Target, AraC family ligand binding domain-containing protein: MAYAANKKSKYVYTIEDIPLVPLTETSSTRFVAADGALLSFIQNPPGAVFPMHSHDAVQILIILEGSEEHVCGDEKFTMTAGDVCIHPSGMVHGGTTTTGFKGIDVFIPPREDYLELMAKHGLPTKPNE

Starting nanobody, numbered sequentially along the chain: QVQLQESGGGLVQAGGSLRLSCAASGRDVSFDAMGWYRQAPGKERELVATILEGDIALYADSVRGRFTIARDNAKNTVYLQMNSLNPEDTAVYYCNAIRPRGGGVLLDHYWGQGTQVTVSS

The two are predicted to dock like this:
Amino acid sequence: MAYAANKKSKYVYTIEDIPLVPLTETSSTRFVAADGALLSFIQNPPGAVFPMHSHDAVQILIILEGSEEHVCGDEKFTMTAGDVCIHPSGMVHGGTTTTGFKGIDVFIPPREDYLELMAKHGLPTKPNE
Amino acid sequence: QVQLQESGGGLVQAGGSLRLSCAASGRDVSFDAMGWYRQAPGKERELVATILEGDIALYADSVRGRFTIARDNAKNTVYLQMNSLNPEDTAVYYCNAIRPRGGGVLLDHYWGQGTQVTVSS
């Protein structure tokens, strides 16, 4: 709500000004809705665990800080800062982090459950408002 | 609802081994992410090992190569084999179960009561 009033421009988002939303008991995120895609600037503490799951949205995961032991389909690998992983639609994935990590998830199209969560927190679900 | 009961902790000399067990009751945990956390005095609780659906095991760097997590779904039980123990491994060890909800927005977390592991030099 109030963060929109302090923007440099309706086109520009400053990540630290976006409200932080709890995503799970341990993870939190900042959301930006773009038409056709949803950005999630995620923060995960040391010890977070992500059970295997899937969703229809394509997910692009970009690691900015820290590391994650990641599972995508039947492959296991370590992701560190600068790595990008692309989950095709319906791809089962999960993982854990011992260091904690920060990253960006891009969902194409936007996940409906996340749009509902955003609306519940009074956040805009359309860009540049 | 699930109840988790740890056992197998105790006092052991450095270089020794222990096997922790976590028996689950109240529901089947075969599809949960099951794990072990530990908390030493004055420190934050930290992840030690987790085993995901499909028996995919993941470890903290400090225990990789020394500890092995495994599960026996027929017994609804998860194990942590701890070898080459050193005094830095001294902590209360907690079993954890995480059940995904559809959509992945909220996760149900369940914790055991903990079992003490003490490694003397």

All structures and outcomes were computational predictions, not experimental measurements.

## Mutant 1

Binding after L52I, P100A and L107P was predicted to be far weaker, and the starting design remained the reference. Binder Leu52 had rested against target Met52, Pro100 against target Pro51, and Leu107 against target Thr24 and Pro51. The mutant could not be placed reliably. Altered branching in CDR2 or relocating a proline within CDR3 may have disturbed this packing.

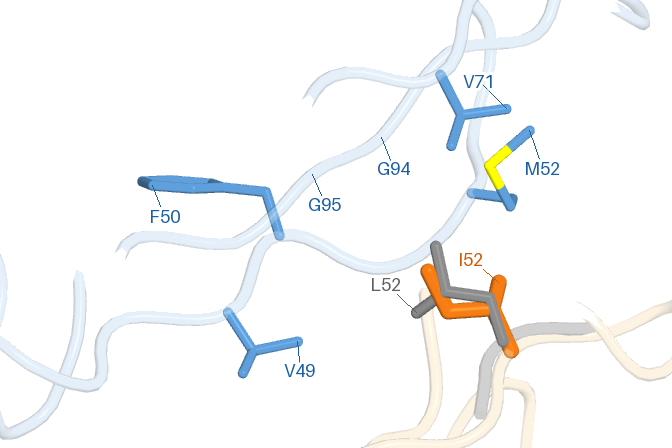
L52I near target Val49, Phe50, Met52 and Val71, with the old side chain gray, the new one orange and target residues blue. Each close-up shows one of several predicted models, with close polar atoms joined by dashes; the text counts only contacts that most of the models share.

## Mutant 2

Adding A57V, L58M and I98K was expected to weaken binding, and they were dropped. Binder Ala57 had hydrogen-bonded through its backbone to target Lys76, while Leu58 lay against target Glu69, Lys76, Gly95 and Thr96. Binder Ile98 had covered target Val49 and Pro51, a nonpolar patch probably ill suited to lysine. No dependable complex emerged to support that inference.

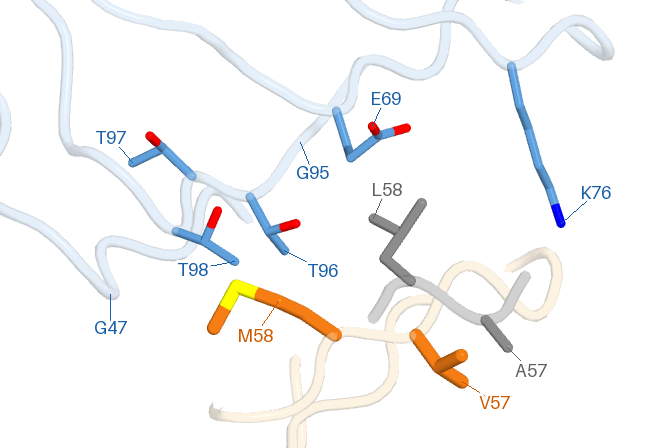
L58M and A57V near target Glu69, Lys76, Gly95 and Thr96.

## Mutant 3

With E53Y and I56W, predicted target engagement was comparable to the reference, which was retained. Binder Tyr53 touched target Met52, as glutamate had. Binder Trp56 kept the isoleucine's contact with target Val71 and extended to Asp74, Glu75 and Lys76. Spreading an aromatic ring over this charged stretch apparently offered little net benefit.

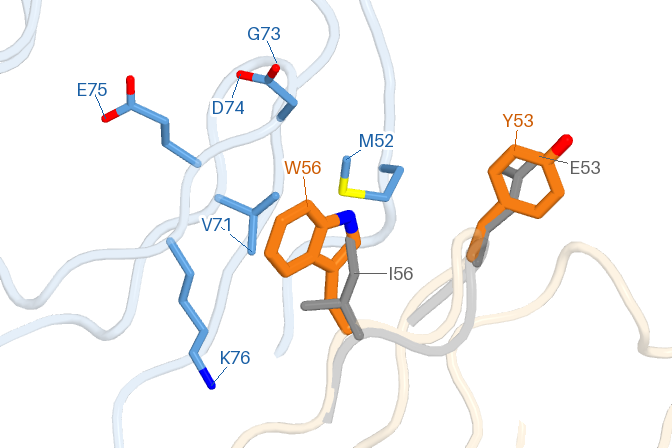
I56W and E53Y near target Met52, Val71, Asp74, Glu75 and Lys76.

## Mutant 4

Binding after A33N and H109E was predicted to be much weaker, and neither was kept. Binder Ala33 had sat against target Pro51, and His109 against target Glu25. The mutant's position was uncertain, but a larger, polar asparagine might crowd the proline, and the new glutamate might repel the target's.

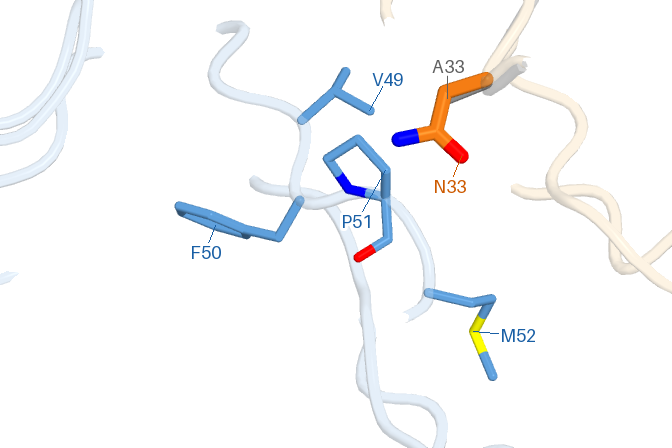
A33N laid onto the reference pose, near target Val49, Phe50, Pro51 and Met52.

## Mutant 5

Adding V29T was expected to tighten binding, and this mutant became the reference. Neither valine nor threonine at this CDR1 position touched the target consistently. Elsewhere, binder Asp32, Thr50 and Ile56 gained contacts with target Pro51, Val49 and Met52, respectively, while binder Leu58 lost target Glu69 and binder Pro100 lost target Pro51. The benefit was probably indirect, perhaps through a shift in how the loops sat.

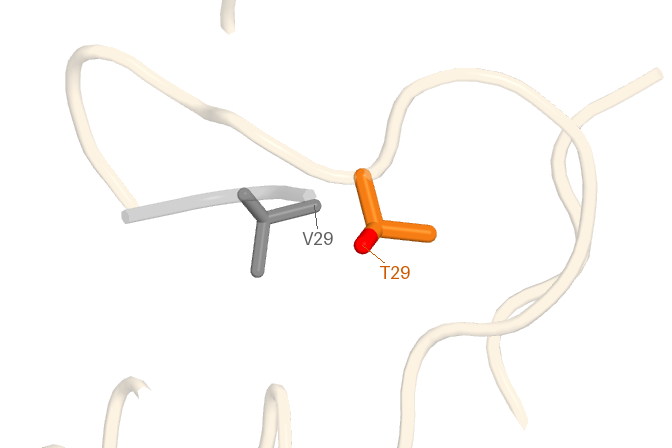
V29T, with the earlier binder laid onto the mutant's pose and no target residue close enough to draw.

## Mutant 6

With L58D and I98V, modelled engagement fell far below the reference, and both were discarded. Binder Leu58 had contacted target Val71, Gly95 and Thr96, and Ile98 had met target Val49 and Pro51. No reliable arrangement was found. Aspartate would put a charge on a surface that seemed to favor nonpolar packing, and valine would shorten the reach of position 98.

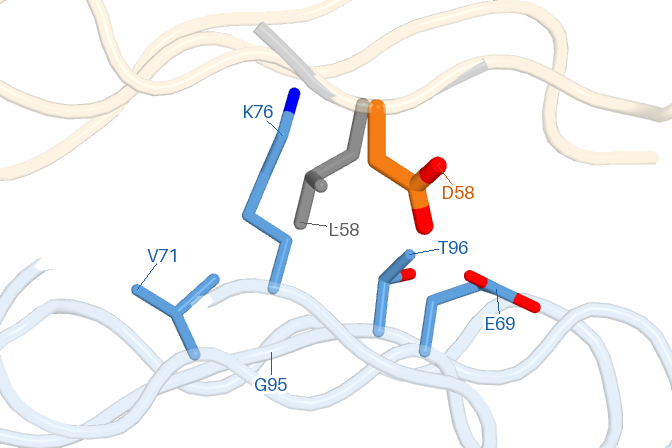
L58D laid onto the reference pose, near target Glu69, Val71, Gly95 and Thr96.

## Mutant 7

Binding after E53I and L58T was predicted to be far weaker, so the reference stood. Binder Glu53 had leaned on target Met52, and Leu58 on target Val71, Gly95 and Thr96. The new contacts could not be established. Threonine may have been too short and polar to replace leucine, although its effect was not separated from that of E53I.

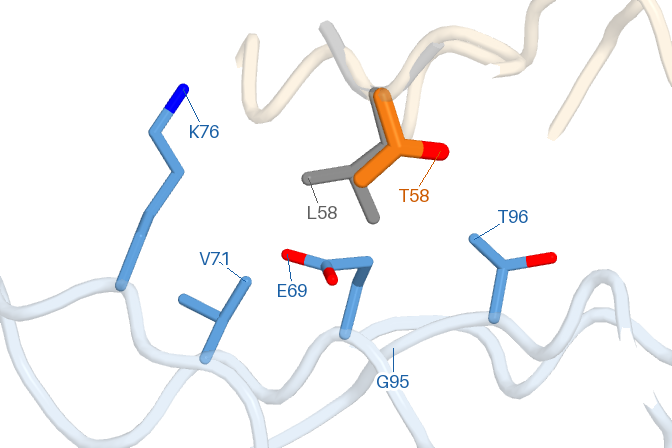
L58T laid onto the reference pose, near target Val71, Gly95 and Thr96.

## Mutant 8

Adding S30N was expected to leave binding about the same, and it was not adopted. Neither serine nor asparagine at this CDR1 position made lasting contact, consistent with a polar exchange outside the interface.

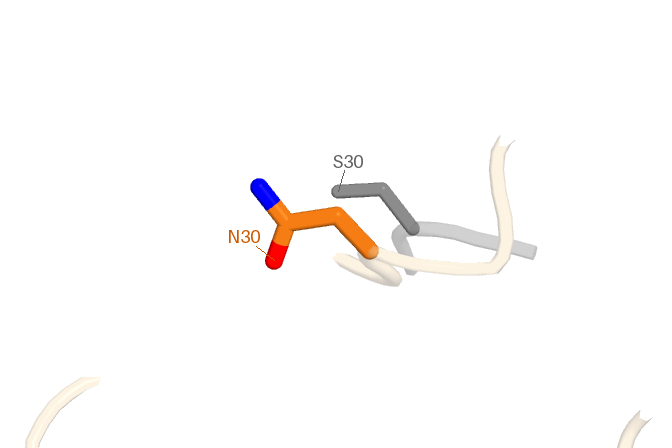
S30N, with no target residue close enough to draw.

## Mutant 9

L52G sharply reduced predicted engagement relative to the reference and was rejected. Binder Leu52 had pressed against target Met52, and the glycine mutant had no well-defined placement. This single mutation isolated the importance of position 52. Removing the side chain probably cost hydrophobic packing and may also have loosened CDR2.

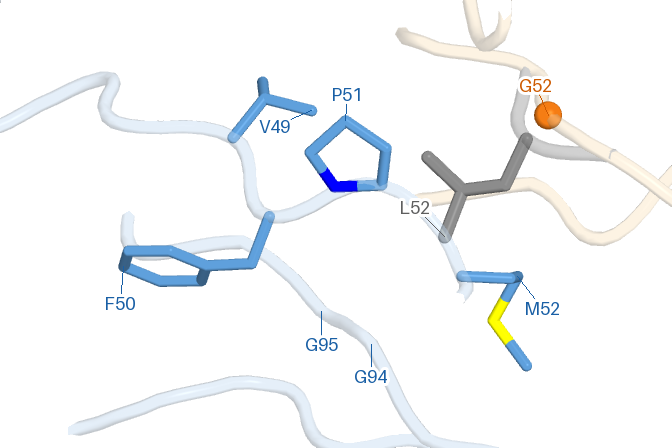
L52G laid onto the reference pose, near target Val49, Phe50, Pro51 and Met52.

## Mutant 10

Binding after D32Y, L106D and L107I was computed to be much weaker, leaving the reference unchanged. Binder Asp32 had touched target Pro51, Leu106 had met target Leu23, and Leu107 had spanned target Thr24 and Pro51. Introducing a charge into the leucine pairing was a plausible cost. Without a trustworthy complex, however, the bulkier tyrosine and the rebranched isoleucine were also possible causes.

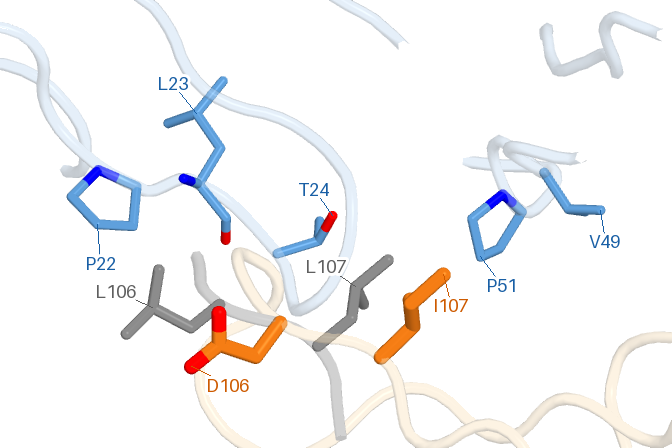
L107I and L106D near target Leu23, Thr24 and Pro51.

## Mutant 11

Adding L52V, I56W and L58Y was expected to weaken binding greatly, and none was carried forward. Binder Leu52 and Ile56 had shared target Met52, while binder Ile56 and Leu58 had shared target Val71. The mutant's orientation was unresolved. Tryptophan had been tolerated in mutant 3, in a different background, so the shorter valine or the tyrosine's hydroxyl-bearing ring may have mattered more.

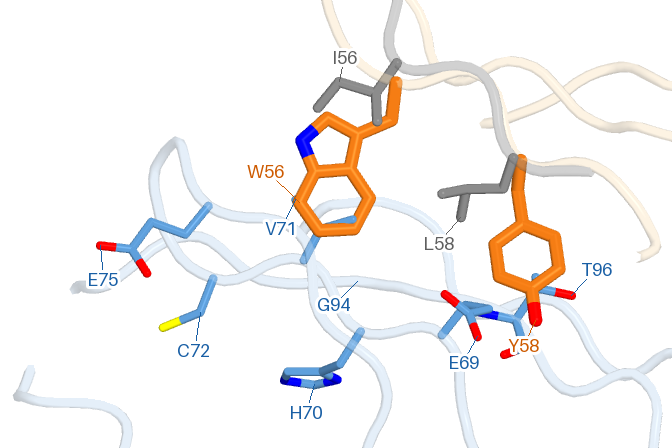
L58Y and I56W laid onto the reference pose, near target Glu69, Val71, Glu75 and Thr96.

## Mutant 12

With E53T and L58F, predicted engagement improved, and this mutant became the reference. Binder Thr53 only grazed target Met52, against which glutamate had packed. Binder Phe58 preserved the leucine's contacts with target Val71, Gly95 and Thr96 and also reached Glu69 and Lys76. A broad nonpolar ring can lie along the carbon portions of such charged side chains, which may explain the gain, though neither mutation was tested alone.

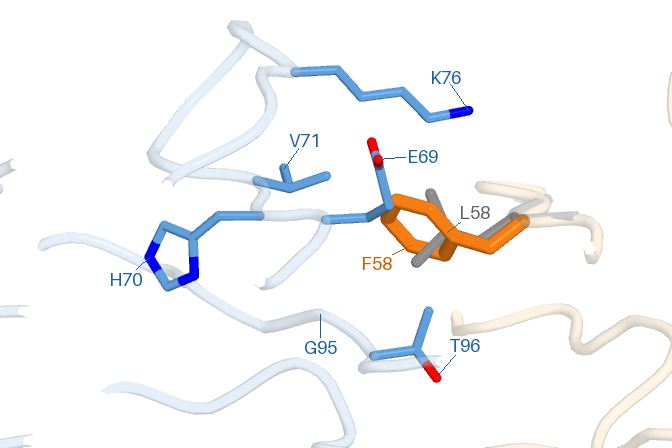
L58F near target Glu69, Val71, Lys76, Gly95 and Thr96.

## Mutant 13

Binding after T53E and F58M was predicted to be weaker, so the binder kept Thr53 and Phe58. Binder Glu53 restored packing with target Met52, and Ala33 gained contact with target Pro51. Binder Met58 held most of the ring's partners but lost target Gly95. Flexible methionine may have covered this surface less well than a flat ring, although positions 53 and 58 again changed together.

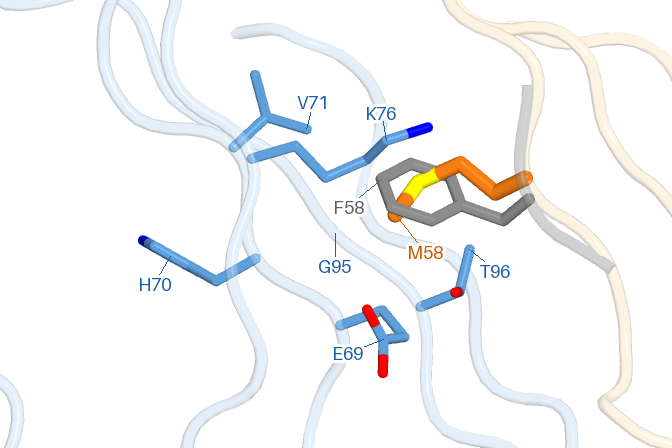
F58M near target Glu69, Val71, Lys76, Gly95 and Thr96.

## Mutant 14

Adding D28N was expected to make no appreciable difference to binding, and the reference was retained. Neither aspartate nor asparagine at this CDR1 site engaged the target steadily, so the negative charge appeared dispensable.

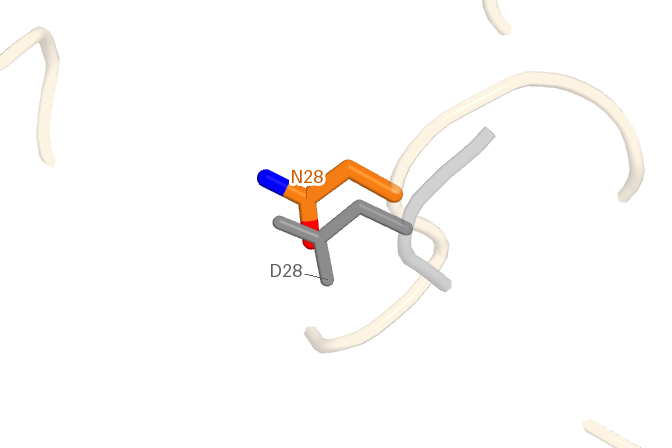
D28N, with no target residue near enough to show.

## Mutant 15

With D55N, modelled engagement was similar to the reference, and the mutation was set aside. Although its CDR2 neighbor Ile56 lay in the interface, binder position 55 formed no persistent contact as either the acid or the amide.

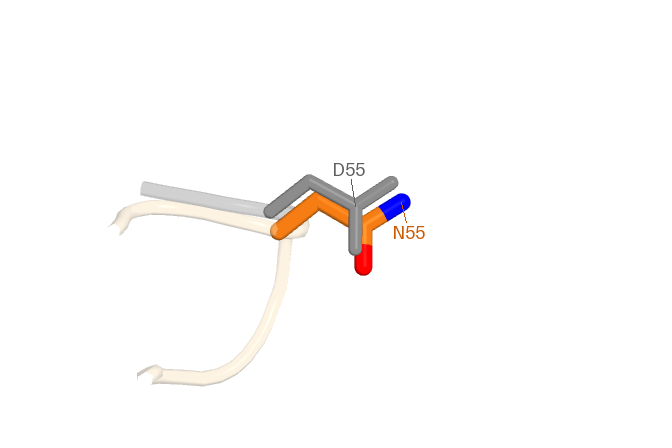
D55N, with no target residue close enough to draw.

## Mutant 16

Binding after A57T, P100I and V105G was predicted to be stronger, and all three entered the reference. Binder Thr57 kept the alanine's backbone hydrogen bond to target Lys76. Binder Ile100 packed against target Pro51 and His53, whereas proline had lacked a stable contact. Binder Val105 had lain against target Asp113 and Tyr114, but glycine merely brushed target Leu23, Thr24 and Tyr114.

Nearby, binder Gly103 gained backbone hydrogen bonds to target Arg111 and Asp113, and in CDR1 Ala33 gained contact with target Pro51. Replacing proline and adding glycine may have freed CDR3 to settle against the target, but no single mutation could be credited.

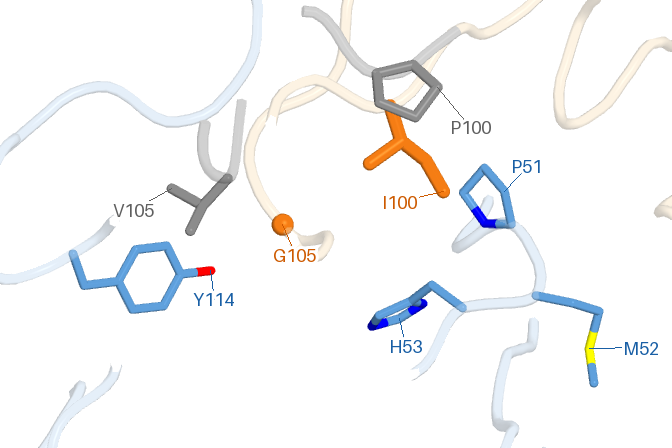
V105G and P100I near target Pro51, Met52, His53 and Tyr114, with the earlier binder laid onto the mutant's pose.

## Mutant 17

Adding D28N and D55N together was expected to leave binding essentially unchanged, and neither was kept. Both binder positions lacked steady target contacts before and after, in agreement with the single mutants.

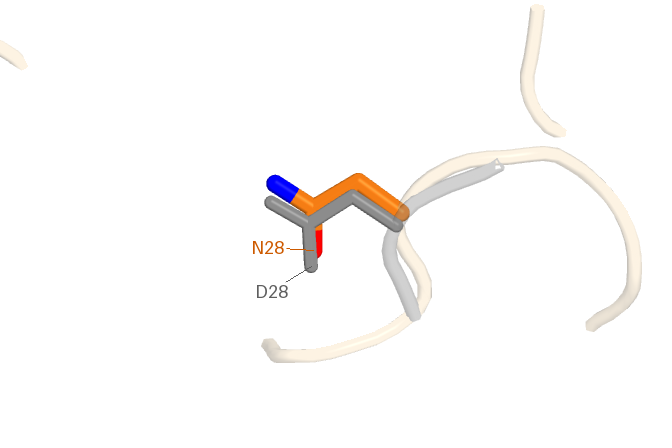
D28N, with no target residue near enough to show.

## Final design and target preferences

The best design was mutant 16, which carried V29T, E53T, A57T, L58F, P100I and V105G. It was predicted to bind far better than the starting nanobody, with a confidently modelled interface.

Final sequence: QVQLQESGGGLVQAGGSLRLSCAASGRDTSFDAMGWYRQAPGKERELVATILTGDITFYADSVRGRFTIARDNAKNTVYLQMNSLNPEDTAVYYCNAIRIRGGGGLLDHYWGQGTQVTVSS

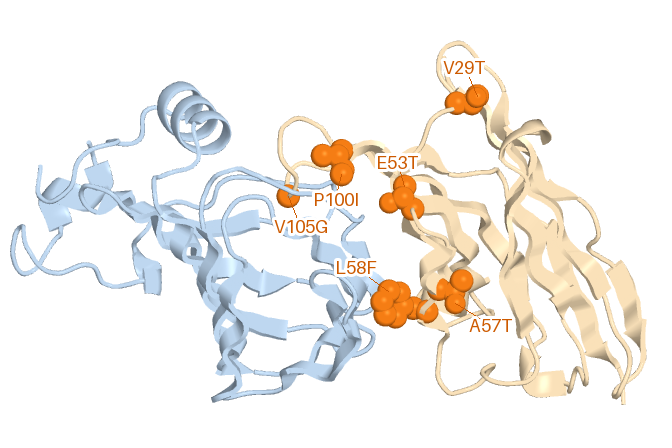
The whole final complex, with the target pale blue, the binder pale orange and side chains that differ from the start as orange spheres.

The predictions favored nonpolar coverage of target Val49, Pro51 and Met52. The binder supplied it mainly through aliphatic Leu47, Leu52, Ile56, Ile98, Ile100 and Leu107, with a small alanine at position 33. Against target Glu69, Lys76, Gly95 and Thr96, the preferred residue was binder Phe58, introduced together with Thr53. Threonine was also favored at binder position 29, despite making no steady contact.

Hydrogen bonds came largely from the binder's backbone: Thr57 to target Lys76, Leu107 to target Leu23, and Gly103 and Gly104 to the target patch of Arg111, Asp113 and Tyr114, where a glycine-rich loop appeared to fit. Binder framework residues Tyr37 and Trp111 added hydrogen bonds to target Gly47 and Glu25, respectively.

The predictions most directly disfavored removing the side chain of binder Leu52. Combined mutants also argued, less conclusively, against β-branched residues at binder position 52, short polar ones at 58, charges at 98 or 106, asparagine at 33 and an acid at 109, facing target Glu25. Conservative polar changes at binder positions 28, 30 and 55 made little predicted difference.